# Side-chain swaps in a minibinder against a UspA domain-containing protein

How does a small helical protein cover a greasy surface that has polar groups at its edge? Nonpolar side chains must fit closely enough to exclude water, while any polar group buried with them needs a partner. Our target, a UspA domain-containing protein, poses this problem with a site formed from hydrophobic helix, loop and strand residues, bordered by charged ones.

The target sequence: MVFADVLSLVMFREILVPTDGSEGARRGVEHALDIGEKYGARIHTLYVVDEGVYATPALSGGELFLEELQDSGEIACEEIVSAAVDRGLDAVSHCVRGTPHREIVDYADEHDIDLIVIGKHGVAGHRHQHLGSCTDRVVRMAGVPVLPV

The starting binder, 74 residues in four helices: SSNWLDNFIDFFSTDEYGEKALELLIKAFETKDDKERDALLDDLIDYIAESAPYLEGDLDIFRSFIEALVKKAQ

Predicted complex (target, then binder):
């Protein structure tokens, strides 16, 4: 038995790459694409507009703020789709509003995702901030393997 | 050079180091106890680090990937 035989014991066909556009999300993209190439997987990108951003929307035009976040998220997802297509992979993108960890887990269940590749933390120097909490919750709640990067 | 998995595939193909590394990997895959598997993966990662220092930067992602493979196989 060789290492290639070990890789063949499983198949990853549908890989979910949640993104918030951060450096951690970008590292996750590259790792997911490398795995995707080995398996010929489809890449799903997901951006969750966090409706829990409560202080800023209350100050002015909350719907316009959420639309701006959604537009930003769609751009980030388009970049991931383009990178996947450049590698010869199928890719789809989604942008939804909700609670990030819940939307990630729900998407994985609804779309038969068999691997979630998610960043360990957000922007540089803020490792103890919120993104690590989302990752921890996804690891605990998901019914499929989660690859923290 | 573009895909970190290729570097590990190459390492496991070496006559000198690949057989021992593969033995540890297979044992980790076969083990049902999570605590025992973690110890086997620790041993595997240490062996790779000693045998192939050039792979050190990718050891974390490799370990996480093996854990994902194990979970998918269950």

Every structure and binding effect here comes from computation, and none from measurement. Each round makes one or two swaps in the baseline, the best binder so far. Swapped residues always belong to the binder.

## Round 1: asparagine in place of Ser64

Ser64, in the fourth helix, only grazes the target's Leu147 and Pro148. Asparagine here is predicted to make the binder bind much worse. No reliable pose emerges, so we can only infer that a larger polar group fits poorly beside these nonpolar residues.

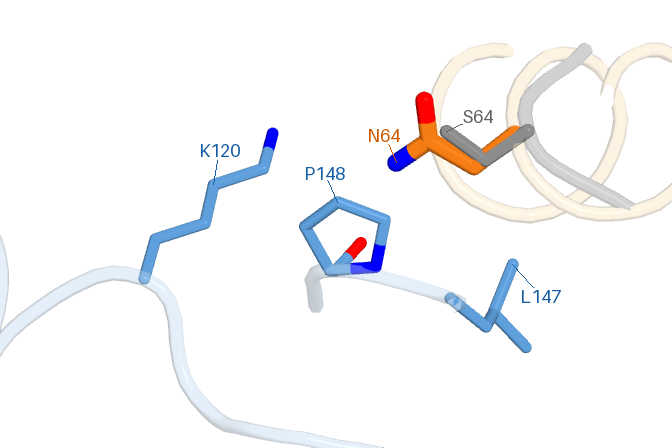
Asparagine (orange) in place of Ser64 (gray), overlaid on the baseline pose, with target Lys120, Leu147 and Pro148 in blue. These views use one predicted model apiece and draw its polar contacts as dashes; the discussion ignores those that don't recur across predictions.

## Round 2: isoleucine in place of Leu22, lysine in place of Glu30

In the second helix, Leu22 rests on the target's Val2, while Glu30 has no lasting target contact. Introduced together, these swaps improve predicted binding, and both enter the baseline.

Ile22 meets the target's Phe3, and Lys30 remains unengaged. The binder's Phe8 and Phe12 pick up target Val6, although its Asn3 and Trp4 leave target Asp34. The branched isoleucine may reseat the hydrophobic face, but neither swap can be credited alone.

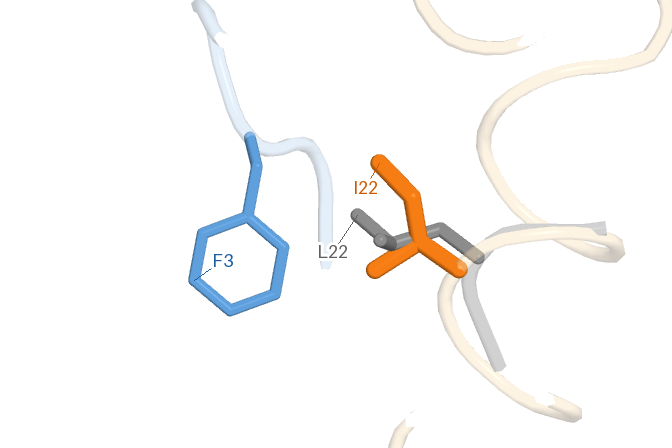
Isoleucine in place of Leu22 beside target Phe3, with the old binder overlaid on the new pose.

## Round 3: asparagine in place of Ser64

On the new baseline, Ser64 still brushes the target's Leu147 and Pro148. With asparagine, predicted binding falls sharply. Again there is no trustworthy pose, suggesting that the second-helix changes do nothing to accommodate the amide.

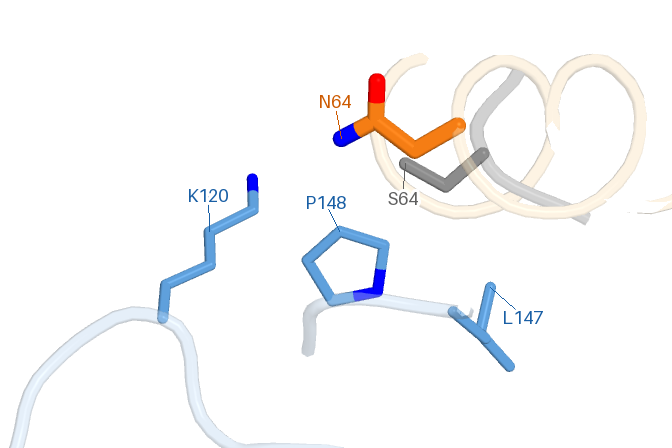
Asparagine in place of Ser64, overlaid on the baseline pose near target Lys120, Leu147 and Pro148.

## Round 4: methionine in place of Phe12

The binder's Phe12, in the first helix, lies against target Val6. Methionine makes the modelled binding far weaker. It contacts target Phe3 instead, and the binder's Leu5, Phe8 and Phe65 each lose a nonpolar contact. A flexible chain probably supports its neighbors less well than a rigid ring.

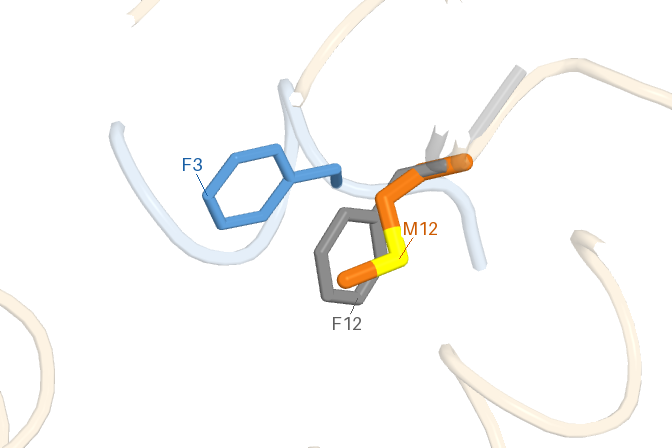
Methionine in place of Phe12 beside target Phe3, with the old binder overlaid on the new pose.

## Round 5: lysine in place of Glu56, glutamine in place of Asp58

Neither of these fourth-helix acids touches the target steadily. The pair of swaps severely impairs predicted binding. The new side chains make no steady contact either, and small shifts elsewhere do not explain the loss. The more positive charge may matter.

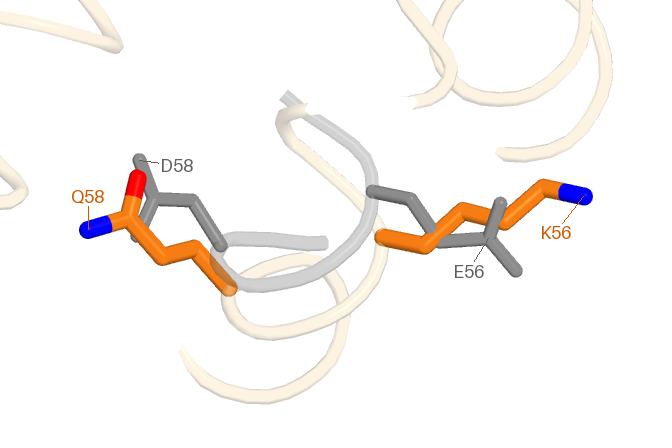
Lysine in place of Glu56 and glutamine in place of Asp58, with no target residue close enough to draw.

## Round 6: leucine in place of Ile9, tyrosine in place of Phe65

Ile9 contacts the target's Leu7 and Lys38, while Phe65 sits against its Leu7, Phe12 and Leu147. With both swaps, computed binding drops steeply.

Leu9 moves to target Phe3. Tyr65 hydrogen-bonds to target Tyr39 and gains Ile35, but loses the target's Phe12. The new bond may not repay the cost of stripping water from a hydroxyl, though Leu9 could also be responsible.

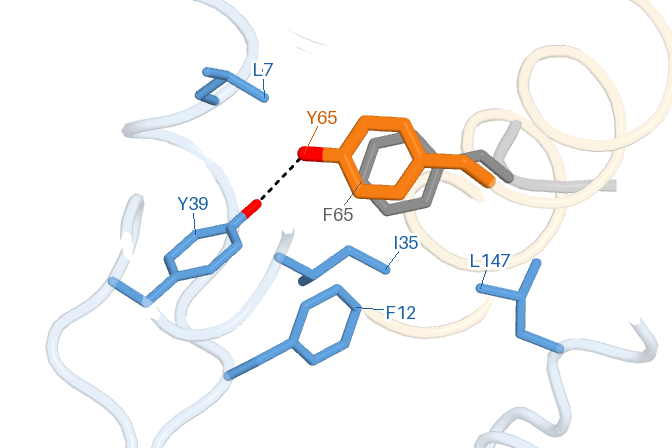
Tyrosine in place of Phe65 among target Leu7, Phe12, Ile35, Tyr39 and Leu147.

## Round 7: tryptophan in place of Phe29

Phe29, in the second helix, covers the target's Leu9 and Val10. Tryptophan is expected to make the binder bind far worse. It keeps both contacts and adds target Val6, which the binder's Phe8 and Phe12 give up. The larger ring seems to displace its neighbors.

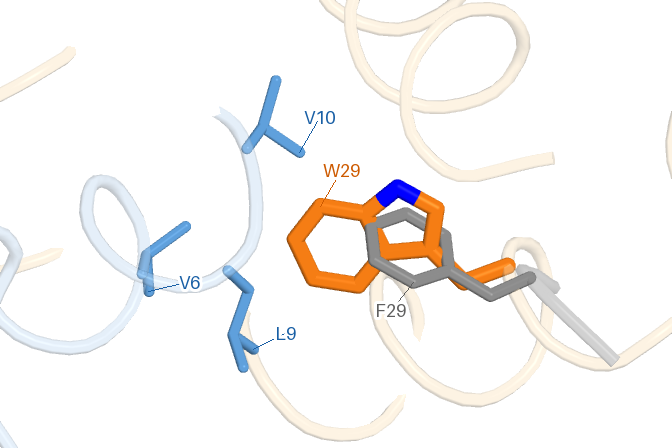
Tryptophan in place of Phe29 beside target Val6, Leu9 and Val10.

## Round 8: alanine in place of Asp38

Asp38, in the third helix, has no persistent target contact. Introducing alanine greatly impairs predicted binding. Ala38 is equally unengaged, and although the binder's Phe65 loses target Phe12, the contacts offer no clear explanation.

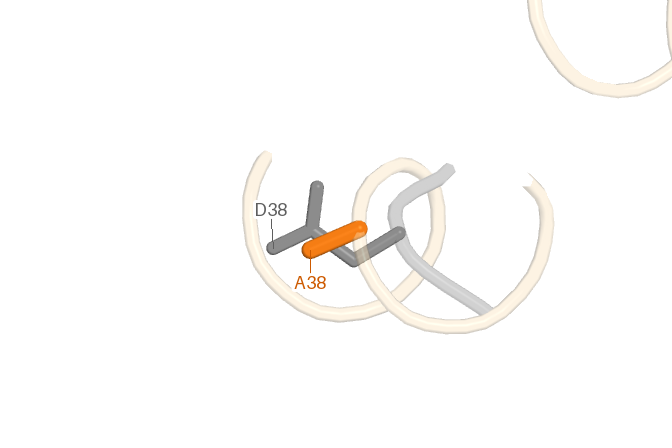
Alanine in place of Asp38, with no target residue near enough to show.

## Round 9: glutamine in place of Asn3, glutamate in place of Trp4

Asn3, in the opening loop, currently has no steady partner, while Trp4 begins the first helix against target His31. With these swaps, predicted binding goes down heavily, and no credible pose remains. Trading a ring for an acid near the target's Asp34 is a plausible cause, but it is not tested alone.

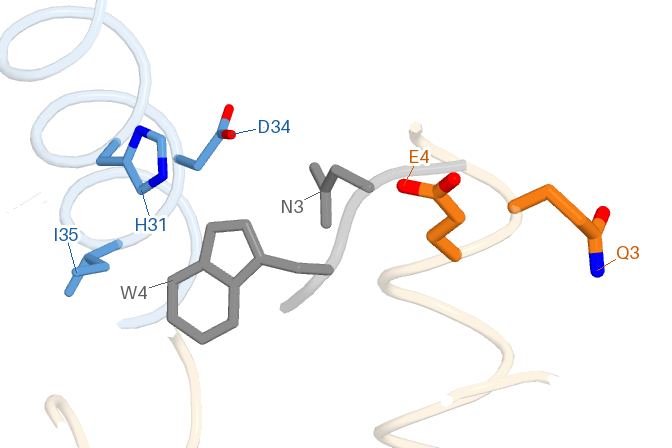
Glutamine in place of Asn3 and glutamate in place of Trp4, overlaid on the baseline pose near target His31, Asp34 and Ile35.

## Round 10: methionine in place of Glu19, tyrosine in place of Phe65

Glu19 has no stable target contact, whereas Phe65 touches the target's Leu7, Phe12 and Leu147. This pair makes the binder bind much worse in the prediction.

Met19 finds no partner. Tyr65 again bonds to target Tyr39 and gains Ile35, now losing target Phe12 and Leu147. Two losses with different companion swaps cast suspicion on the hydroxyl, without isolating it.

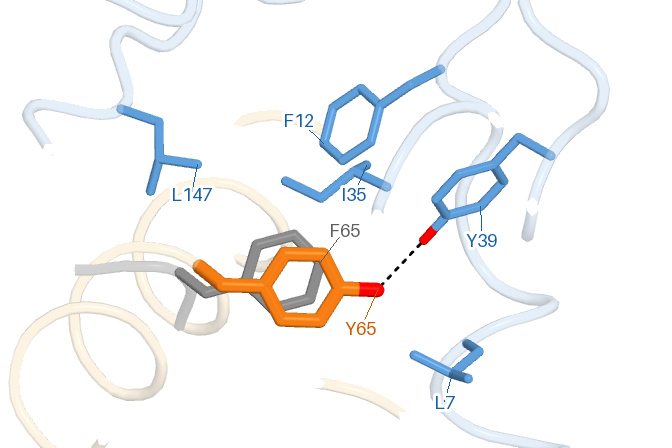
Tyrosine in place of Phe65, with target Leu7, Phe12, Ile35, Tyr39 and Leu147.

## Round 11: phenylalanine in place of Trp4

Trp4 leans on the target's His31. When introduced into this binder, phenylalanine improves predicted binding, and it joins the baseline.

Phe4 contacts target His31, Asp34 and Ile35, and its backbone hydrogen-bonds to that Asp34. The binder's Asn3 regains its bond to the same residue's backbone, and its Leu5 reaches target Phe3, although some contacts with target Val6 and Lys38 go. The smaller ring probably lets this end of the binder settle closer.

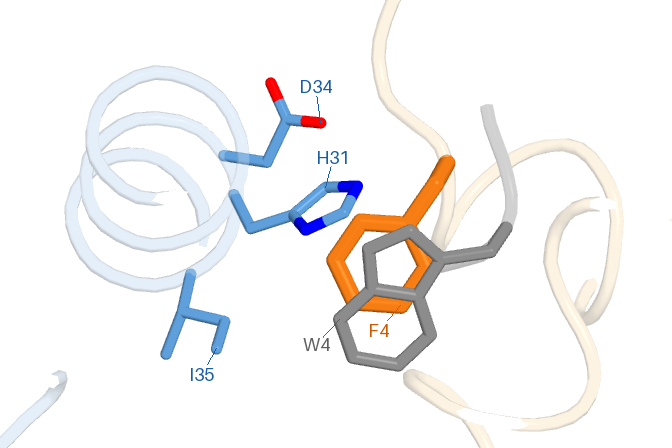
Phenylalanine in place of Trp4 beside target His31, Asp34 and Ile35.

## Round 12: methionine in place of Phe12, proline in place of Asp34

The binder's Phe12 now rests on target Phe3, and its own Asp34, in the third helix, has no steady target contact. With both swaps, modelled binding falls a long way.

Met12 keeps target Phe3 and Pro34 stays unengaged, but the binder's Asn3 and Phe4 lose their hydrogen bonds to the target's Asp34. Proline may strain the helix, though methionine alone was already costly.

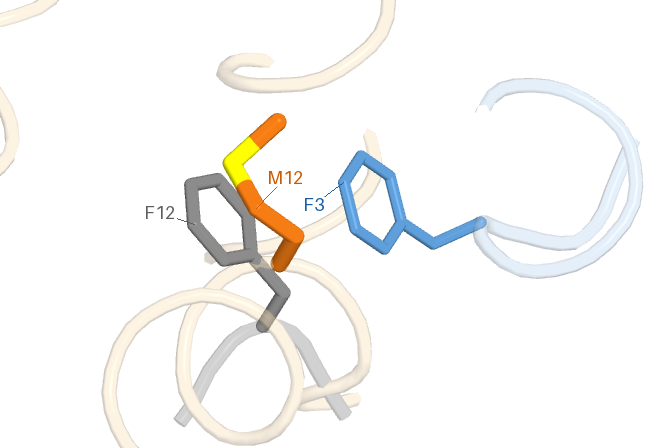
Methionine in place of Phe12, next to target Phe3.

## Round 13: asparagine in place of Ser64

Ser64 still only skims the target's Leu147 and Pro148. Asparagine is predicted to leave the binder far weaker, with no dependable pose. The same result on three baselines suggests a local constraint: light contact need not mean spare room.

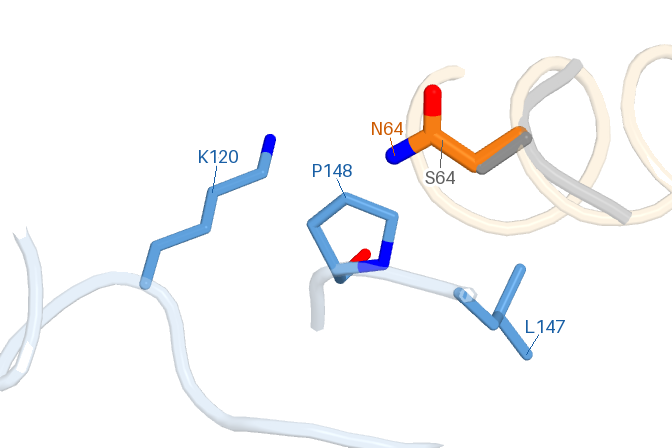
Asparagine in place of Ser64, placed on the baseline pose by target Lys120, Leu147 and Pro148.

## Round 14: methionine in place of Phe12

The binder's Phe12 contacts target Phe3, and this time it is swapped alone. Methionine strongly impairs computed binding. Met12 retains that partner, so the contacts do not explain the result. Perhaps a flat aromatic face packs more snugly than a thin, mobile chain.

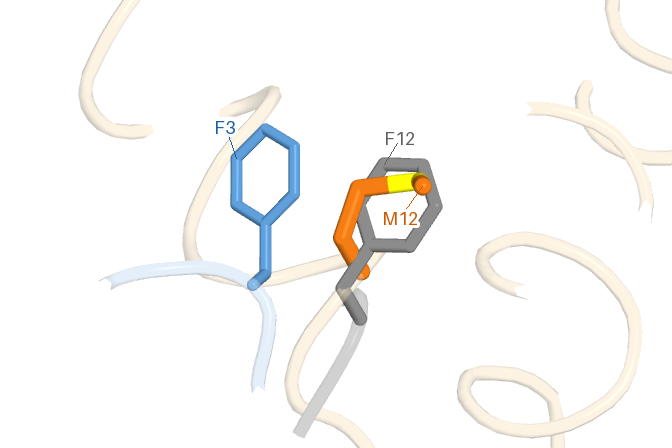
Methionine in place of Phe12, shown with target Phe3.

## Round 15: lysine in place of Leu5

Leu5, in the first helix, nestles among the target's Phe3, Ile35 and Lys38. With lysine, predicted binding plunges, and no convincing pose is found. The swap would put a positive charge against nonpolar residues and beside another lysine, both probably unfavorable.

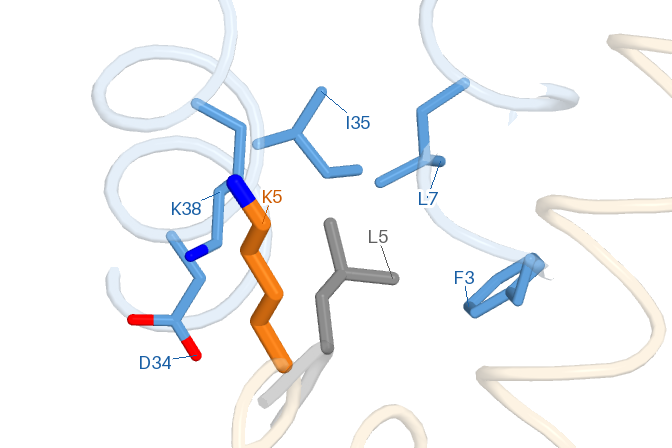
Lysine in place of Leu5, overlaid on the baseline pose among target Phe3, Leu7, Asp34, Ile35 and Lys38.

## Round 16: methionine in place of Phe12, asparagine in place of Ser64

The binder's Phe12 lies on target Phe3, and its Ser64 grazes target Leu147 and Pro148. Together the swaps make expected binding much worse. No reliable pose forms, as with Asn64 alone, so neither appears to offset the other.

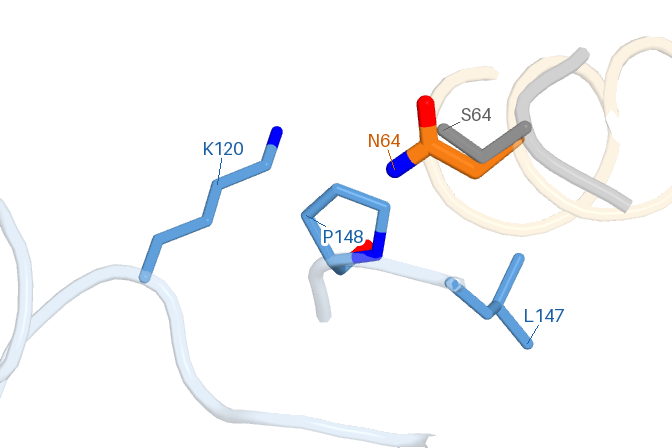
Asparagine in place of Ser64, superposed on the baseline pose near target Lys120, Leu147 and Pro148.

## Round 17: lysine in place of Asn3, phenylalanine in place of Ser64

Asn3 hydrogen-bonds to the backbone of target Asp34, while Ser64 lightly touches target Leu147 and Pro148. Introducing this pair badly impairs predicted binding.

Phe64 reaches the target's Lys120 and Pro148, but Lys3 has no steady partner, and the binder's Phe4 also loses target Asp34. The broken hydrogen bonds, extra bulk at position 64, or both may be responsible.

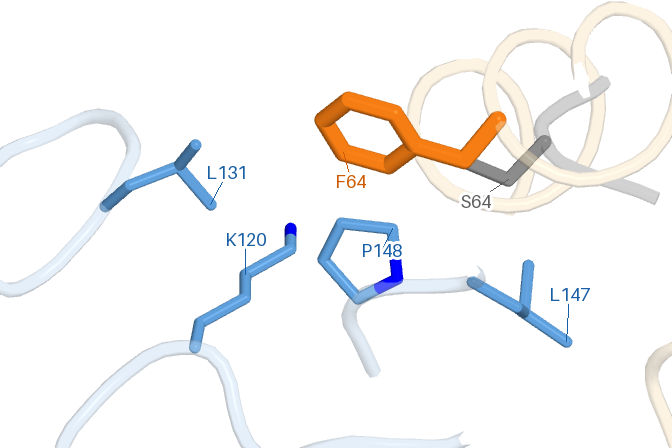
Phenylalanine in place of Ser64 near target Lys120, Leu131, Leu147 and Pro148.

## Round 18: asparagine in place of Asp6, isoleucine in place of Phe65

Asp6 forms a salt bridge with the target's Lys38, and Phe65 now contacts its Leu7 and Ile35. With these swaps, computed binding goes down sharply.

Asn6 keeps only a hydrogen bond to target Lys38. Ile65 retains target Ile35 but trades Leu7 for Leu147. Losing either the charge pair or the ring's shape could account for the drop.

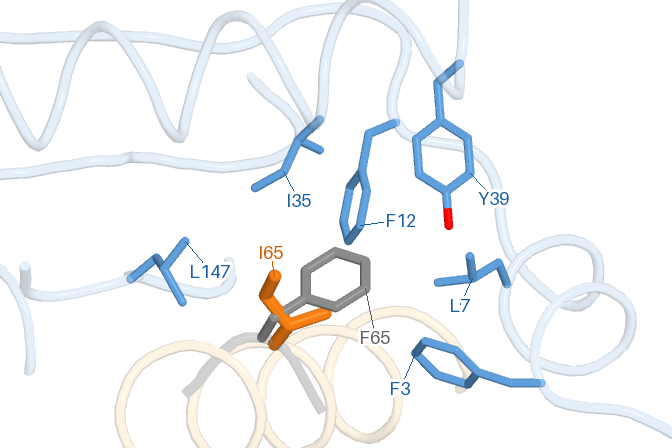
Isoleucine in place of Phe65 among target Phe3, Leu7, Phe12, Ile35, Tyr39 and Leu147.

## The resulting binder

The best design is that of round 11, carrying Phe4, Ile22 and Lys30. It is predicted to bind far better than the starting binder, with a confidently modelled interface.

Its sequence: SSNFLDNFIDFFSTDEYGEKAIELLIKAFKTKDDKERDALLDDLIDYIAESAPYLEGDLDIFRSFIEALVKKAQ

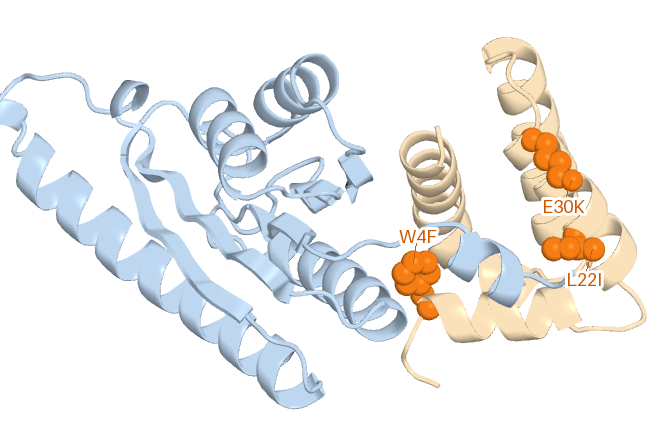
The final complex, with the target pale blue, the binder pale orange and side chains that differ from the start as orange spheres.

## What this target wants

The predictions favor a closely fitted hydrophobic face. The target's Phe3 is its hub, met by the binder's Leu5, Phe8, Ile9, Phe12, Leu25, Phe62 and Ile66. The binder's Ile22, Ile26 and Phe29 cover neighboring residues at the target's N-terminus, while its Ile61, Phe65 and Leu69 extend the face toward target Leu147, Ile35 and Val10.

Single swaps favor phenylalanine over tryptophan at binder positions 4 and 29, phenylalanine over methionine at 12, leucine over lysine at 5, and serine over asparagine at 64. Paired swaps, less decisively, support Ile22 with Lys30, Phe65, and two polar anchors on the binder: Asn3 for target Asp34 and Asp6 for target Lys38.

The predictions argue against burying charge, enlarging position 64, or disturbing nonpolar packing to gain one hydrogen bond. They also counsel care with the binder's acids at 38, 56 and 58, which appear to matter even without steady target contact.